Refining a helical minibinder against an AraC family regulator

The starting design is a minibinder of 90 residues folded into three helices. Its target is an AraC family transcriptional regulator from an unclassified Paenibacillus, possibly just one domain of that protein.

Target sequence: MDQQNDGDQASQPHLDESRQLRHAEKMMHWIEEHYTDEIKLNHMADDIHLSKSYASRIFQQETGSSITDYVTARRLKQAYFCAGNDNSVR

Starting design: PSPEARLRRRARRIWRRVRRRLREEAGPELVALAGPRNFEAIKEIAERLKEELARTGSEEEAERAAEELAEKHLEEIRREIEEFVRRARQ

This is the structural model for those sequences.
Amino acid sequence: MDQQNDGDQASQPHLDESRQLRHAEKMMHWIEEHYTDEIKLNHMADDIHLSKSYASRIFQQETGSSITDYVTARRLKQAYFCAGNDNSVR
Amino acid sequence: PSPEARLRRRARRIWRRVRRRLREEAGPELVALAGPRNFEAIKEIAERLKEELARTGSEEEAERAAEELAEKHLEEIRREIEEFVRRARQ
């Protein structure tokens, strides 16, 4: 009974699909808050307590894009929409 | 694996197949603009699979309904990319 079940998070299924979904959402949220800054994968991974390799793999699996491409795209979206007045008619 | 995890895995497979056409048309950087929509599309496709399986009991009918939803998401994303390109030219 001294089995403190240390593994309820760390030992096993951080690869569990429901947990993977939550981690992808956390990463997307983190990027939304930081995309204007210089972003490093290890910085994001550290902030949300994931390993770099896991973060990279799960992000691509759940969003279809690498973290780098996603951040670049988010920056481009912001630059174009701000310059074009989001909902303006031409 | 839980039923929800299996449905999400199927949804990712369906979505990846449908999205491949968009990647061929627009290239990886423009596809990355749709990252949040890709994430939401997978979730909605998985829910549609669940709903149709419950309603019909048919894997084939559920798959077809999920593919139809995936096509609708693809069209929405294609439209967003086209609008982004149009605004960038101005």

On the binder's first helix, A5 and R8 rest against target E17, and R12 forms salt bridges with target E17 and E62. On the second, F39 sits among target L21, A24, E25, M28 and E62, P36 meets target M28 and Y70, and L33 lies across target A73 and K77. The third helix brings F84 and A88 up to target Y80.

All structures and binding effects described here come from computation, and none has been measured in a laboratory. Each trial applies one or more substitutions to the reference, meaning the best design so far.

Trial 1. The binder takes four substitutions: R to H at position 19, L to F at 33, N to D at 38 and R to Q at 87. In the reference, R19 rests on target G64 and L33 on target A73 and K77, while N38 grazes target T63 and R87 skims target F81, G84 and N85. The variant is expected to be a weaker binder and is dropped. It has no reliable placement on the target, so its contacts cannot be read, and no single substitution can be blamed.

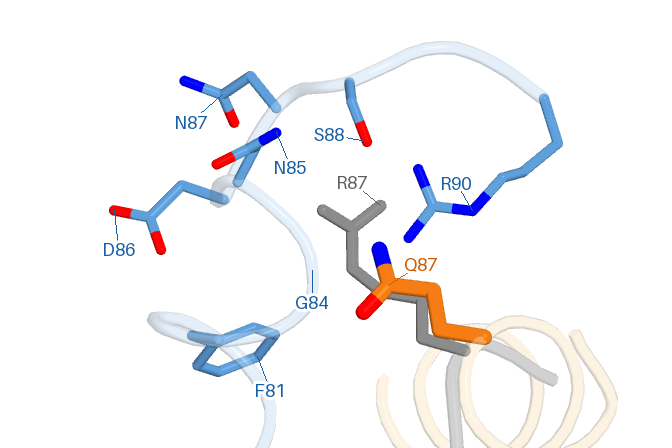
R to Q at position 87, with the variant laid onto the reference pose near target F81, G84 and N85; the old side chain is gray, the new one orange and the target's residues blue. Only one of the repeated predictions is pictured each time, with dashes for its possible hydrogen bonds; the description keeps to bonds found in a majority of the models.

Trial 2. All the changes fall on the second helix: E to Q at position 29, G to L at 35, F to Y at 39 and K to Q at 43. E29 only brushes target A73, and G35 target T63 and Y70. F39 occupies the pocket around target L21 and M28, and K43 forms a salt bridge with target E25. Together the substitutions are predicted to impair binding, and the reference stays. The model cannot place this variant with confidence. Glutamine gives up the charge that pairs with E25, and leucine and tyrosine add bulk near the target, so there are several possible causes.

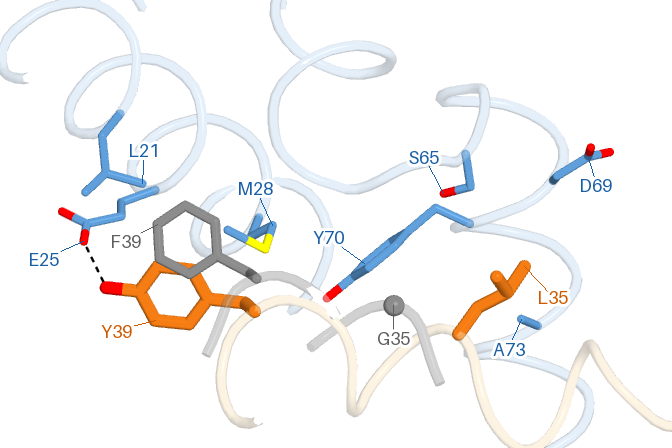
F to Y at position 39 and G to L at 35, with target L21, E25, M28 and Y70.

Trial 3. F to N at position 39 replaces the ring that lies against target L21, A24, E25, M28 and E62. A weaker binder is expected, with no dependable pose, and the substitution is set aside. Asparagine is small and polar, so it probably cannot cover the nonpolar surface formed by those leucine, alanine and methionine side chains.

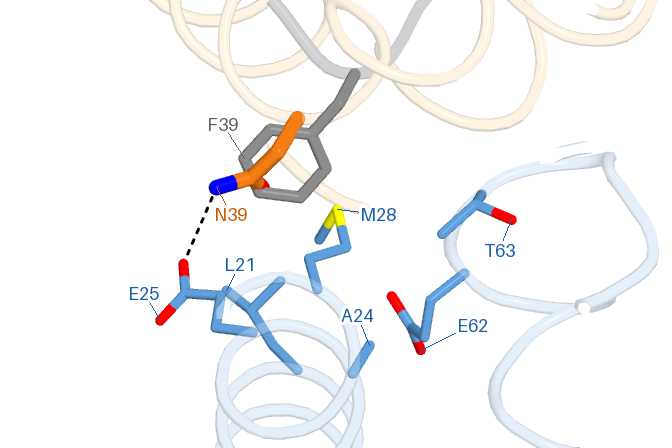
F to N at position 39, among target L21, A24, E25, M28 and E62.

Trial 4. R to H at position 9 alters a first-helix residue that has no lasting contact with the target. Predicted binding is essentially unchanged, and the reference keeps its arginine. H9 makes no lasting contact either, although binder L33 slips off target K77. In this design the position seems to contribute little.

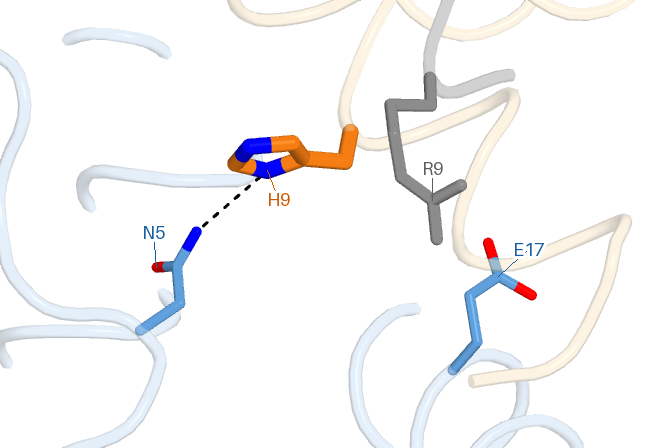
R to H at position 9, with target N5 and E17.

Trial 5. Both ends of the binder change, with A to N at position 5, R to D at 12, R to Y at 87 and Q to Y at 90. A5 touches target E17, and R12 pairs with target E17 and E62 while leaning on Q61. R87 lightly meets the stretch around target F81, and Q90 hydrogen-bonds to target R90. This combination is predicted to impair binding and is discarded. Its position on the target is uncertain. An aspartate at 12 would face glutamates of like charge, which makes it a plausible culprit, though it is not tested alone.

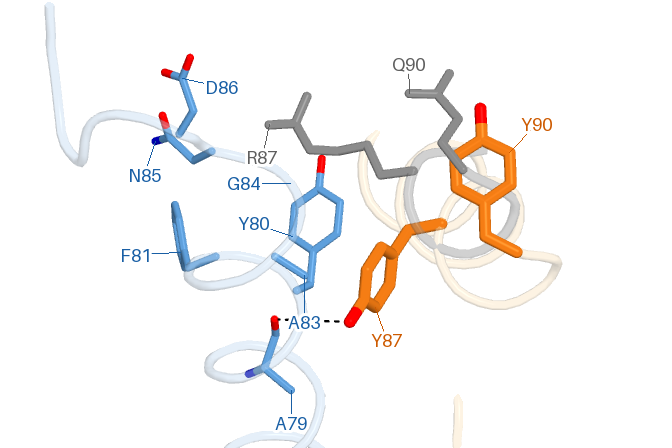
R to Y at position 87 and Q to Y at 90, near target Y80, F81, G84 and N85.

Trial 6. The substitutions are E to D at position 4, V to P at 18, E to L at 29 and N to V at 38. Binder E4 and V18 make no regular contact, while E29 just reaches target A73 and N38 target T63. The result is expected to be a stronger binder, and all four changes enter the reference. L29 now packs against target D69 and T72, V38 lightly touches target E62 and T63, and D4 and P18 stay clear. Leucine may help by adding nonpolar contact and removing a negative charge near D69, but the gain belongs to the set as a whole.

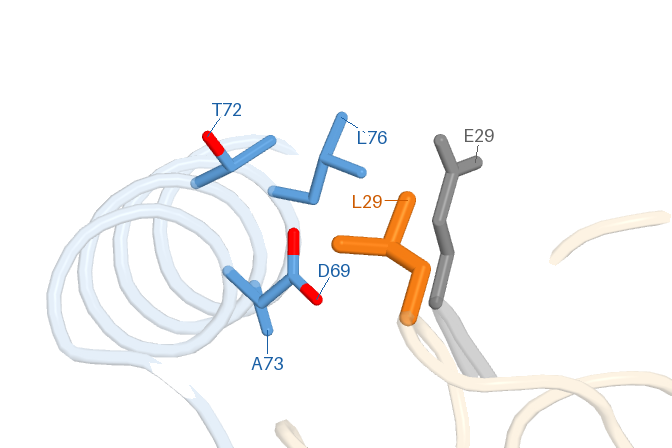
E to L at position 29, beside target D69, T72, A73 and L76.

Trial 7. F to A at position 39 trims the side chain that sits among target L21, A24, E25, M28 and E62 to a methyl group. The variant is expected to be a much weaker binder and is not kept. No convincing pose emerges. Alanine is nonpolar and comfortable in a helix, so the likely problem is size: like asparagine, it would leave much of the pocket empty.

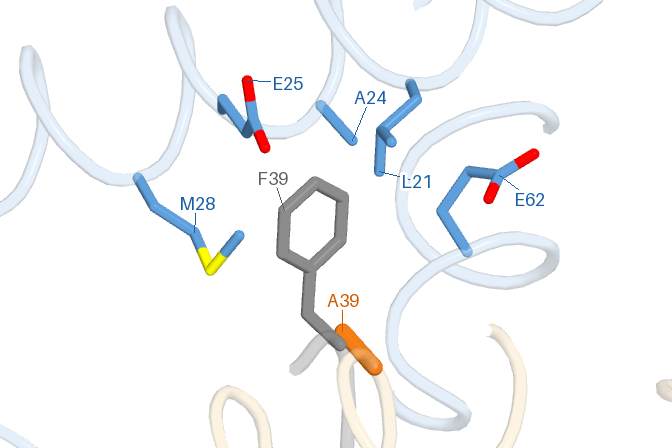
A view of F to A at position 39, with target L21, A24, E25, M28 and E62.

Trial 8. R to P at position 13 changes a residue within the first helix that does not regularly touch the target. It is predicted to impair binding severely, leaving no trustworthy pose, so R13 stays. Proline lacks the backbone NH that a helix uses for hydrogen bonding, and here it may distort the segment that presents R12 to the target. The reference already carries a proline at 18, so the cost seems to depend on where the proline goes.

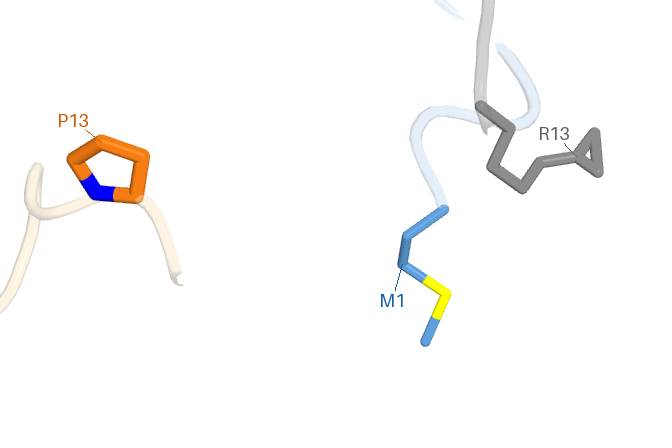
R to P at position 13, with the variant laid onto the reference pose and target M1 drawn.

Trial 9. This variant combines R to K at positions 9 and 19, L to R at 33 and F to S at 84. In the current reference, R9 forms a salt bridge with target E17 and R19 rests on target G64. L33 covers target A73 and K77, and F84 covers target K77 and Y80. The prediction is for a weaker binder, and the reference stands. K19 still meets G64, but K9 and S84 lose hold of the target and R33 only grazes A73 and K77. Losing nonpolar cover around K77, and placing a positive charge beside it, may account for part of the decline.

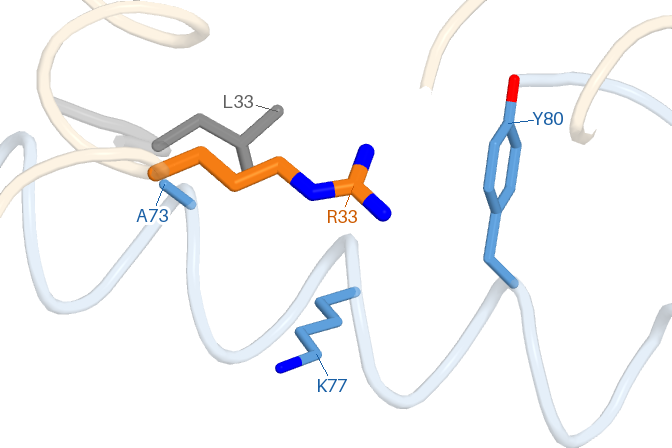
L to R at position 33, near target A73, K77 and Y80.

Trial 10. R to Y at position 8 swaps a first-helix arginine, now lying against target L21, for an aromatic residue. The swap is predicted to impair binding and is not carried forward. Y8 keeps the L21 contact and hydrogen-bonds to target E62, but binder R12 leaves target Q61 and binder L29 leaves target D69. The new bond apparently does not make up for those shifts, or for the loss of a positive charge near target E17 and E62.

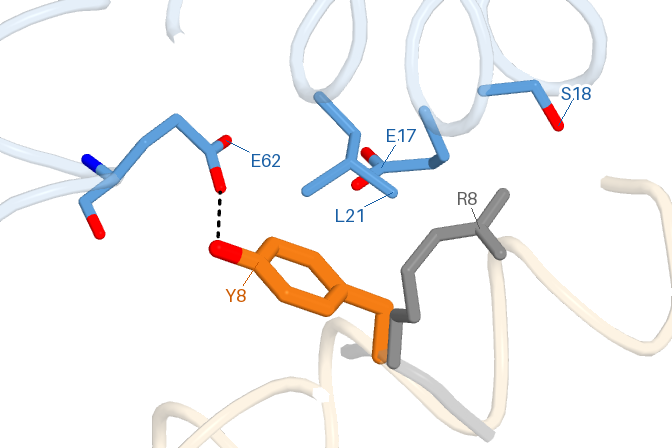
R to Y at position 8, with target E17, S18, L21 and E62.

Trial 11. L to F at position 74 enlarges a third-helix residue that has no sustained contact with the target. This variant is expected to be a much stronger binder and becomes the reference. F74 does not engage the target either. Elsewhere, binder P36 settles against target M28, and binder R12 loses its salt bridge with target E17. These shifts do not explain so large a gain. One possibility is that the ring improves packing within the binder and steadies the helices that face the target.

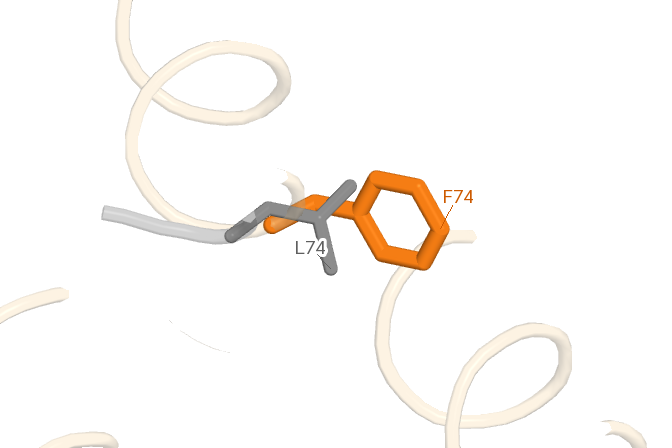
L to F at position 74, with no target residue close enough to be drawn.

Trial 12. G to A at position 35 adds a methyl group on the second helix, where the glycine only skims target T63. The substitution is predicted to improve binding and joins the reference. A35 packs against target Y70, while binder F84 moves from target Y80 to F81 and binder L29 loses target D69. The methyl probably fills a small gap, and alanine also favors a helix more than glycine does. Leucine at this position was part of the variant predicted to be weaker in trial 2, so the space may be limited.

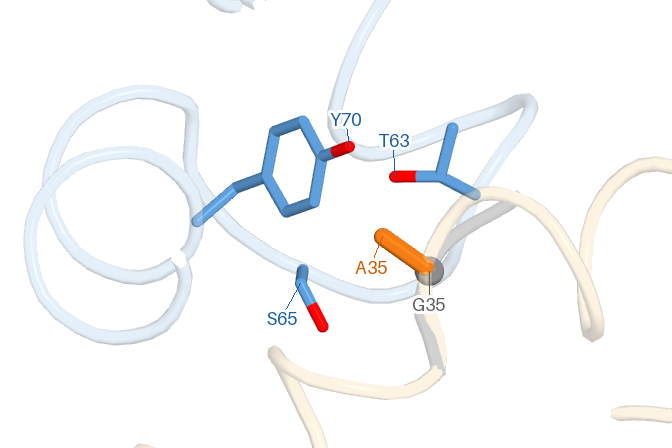
G to A at position 35, beside target T63, S65 and Y70.

Trial 13. P to N at position 1 changes the binder's first residue, which has no persistent contact with the target. The variant is expected to bind about as well as the reference, and P1 is retained. N1 brushes target P13, binder F39 gains target T63, and binder F84 regains target Y80. These added contacts bring no clear predicted benefit.

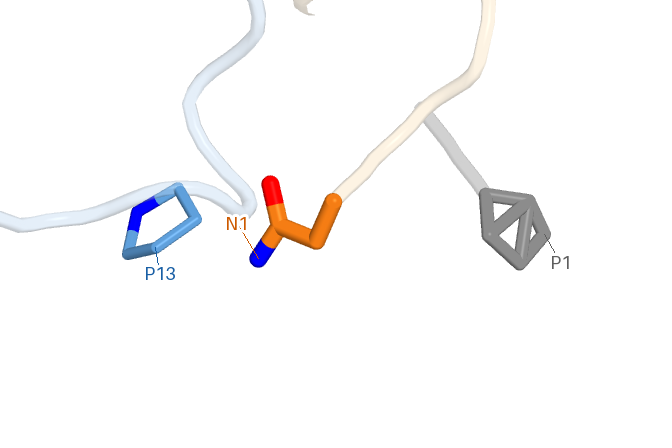
P to N at position 1, near target P13, with the old binder laid onto the new pose.

Trial 14. The changes span all three helices: R to A at position 19, F to L at 39, F to M at 84 and A to Q at 88. R19 rests on target G64 and hydrogen-bonds to its backbone, and F39 fills its pocket. F84 lies against target K77 and F81, and A88 against target Y80. A much weaker binder is expected, so none of the changes is kept. A19 and M84 lose contact, L39 remains in the pocket but no longer reaches target A24, and Q88 still touches Y80. The lost hydrogen bond and the two missing rings could each contribute, and a few new contacts elsewhere do not compensate.

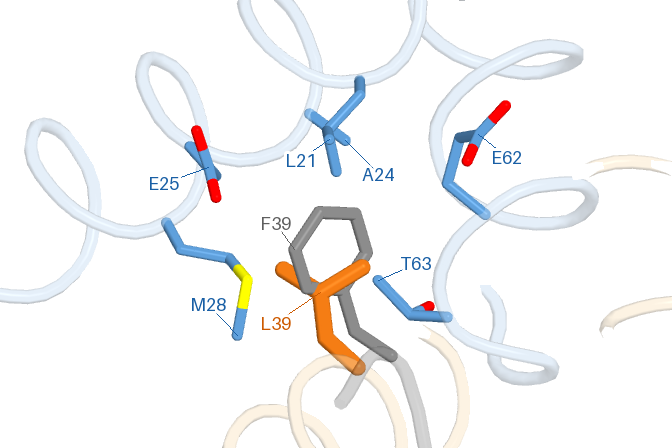
F to L at position 39, among target L21, A24, E25, M28 and E62.

Trial 15. Here the substitutions are R to K at position 12, A to L at 32, E to R at 80 and F to K at 84. In this reference, R12 pairs with target E17 and E62 and touches Q61. A32 sits against target D69, E80 makes no regular contact, and F84 rests on target K77 and F81. The set is predicted to impair binding greatly and is dropped. Without a credible pose, the cause is unclear. Lysine at 12 keeps the charge but offers fewer hydrogen bonds, leucine may crowd D69, and lysine at 84 could repel K77.

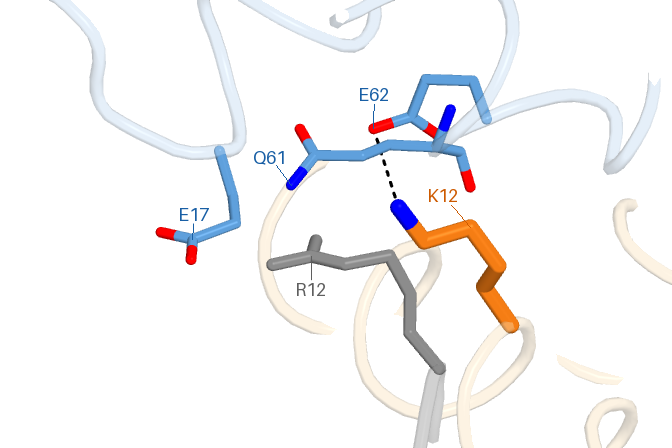
R to K at position 12, with target E17, Q61 and E62.

Trial 16. L to W at position 33 puts a large ring system where leucine spans target A73 and K77. The variant is expected to be a weaker binder, and L33 stays. W33 touches K77 but not A73, and binder F84 loses target F81, although binder F39 picks up target T63. Tryptophan seems too bulky to lie where leucine does. Phenylalanine and arginine, each tried here alongside other changes, are also larger than leucine and also appear in variants predicted to be weaker.

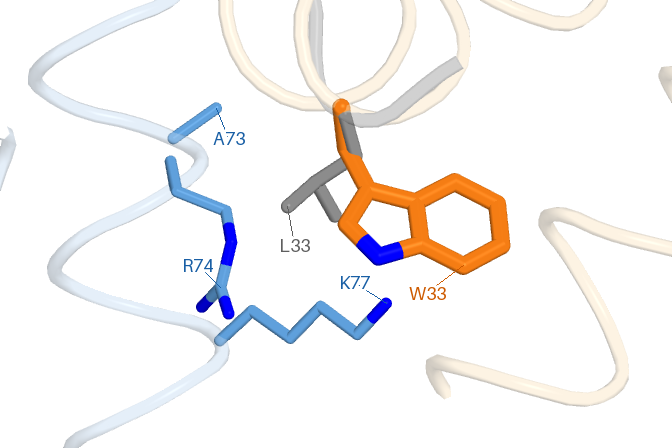
L to W at position 33, beside target A73, R74 and K77.

The best design overall is the reference from trial 12, which is expected to be a much stronger binder than the starting design and has a confidently modelled interface. It carries E to D at position 4, V to P at 18, E to L at 29, G to A at 35, N to V at 38 and L to F at 74.

Final design: PSPDARLRRRARRIWRRPRRRLREEAGPLLVALAAPRVFEAIKEIAERLKEELARTGSEEEAERAAEELAEKHFEEIRREIEEFVRRARQ

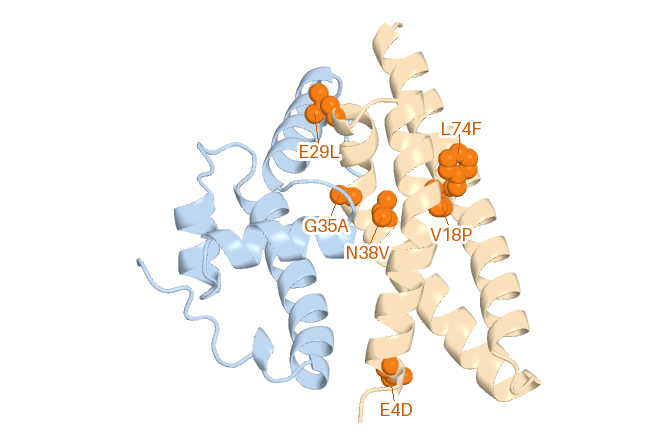
The whole final complex, with the target pale blue, the binder pale orange and the side chains that differ from the start as orange spheres.

The predictions favor a binder with phenylalanine at position 39, filling the pocket around target L21, A24 and M28. The rest of the second helix suits compact nonpolar side chains: leucine at 33 over target A73 and K77, and alanine at 35 beside P36, both against target Y70. L29 and V38 extend this surface, though they were introduced only as part of a group. Phenylalanine is also favored at 74, despite not touching the target.

Around that center, the favored design meets the target's acidic residues with positive charge, placing R8 and R12 toward target E17 and E62, and K43 toward target E25. It also keeps R19 at the backbone of target G64 and an aromatic ring at 84 against target K77 and F81. Apart from R8, these residues were changed only in combination, so their individual importance is less certain. The predictions argue against a small side chain at 39, tryptophan at 33, tyrosine at 8 and proline at 13, and more tentatively against putting a like charge opposite the target's glutamates or its K77.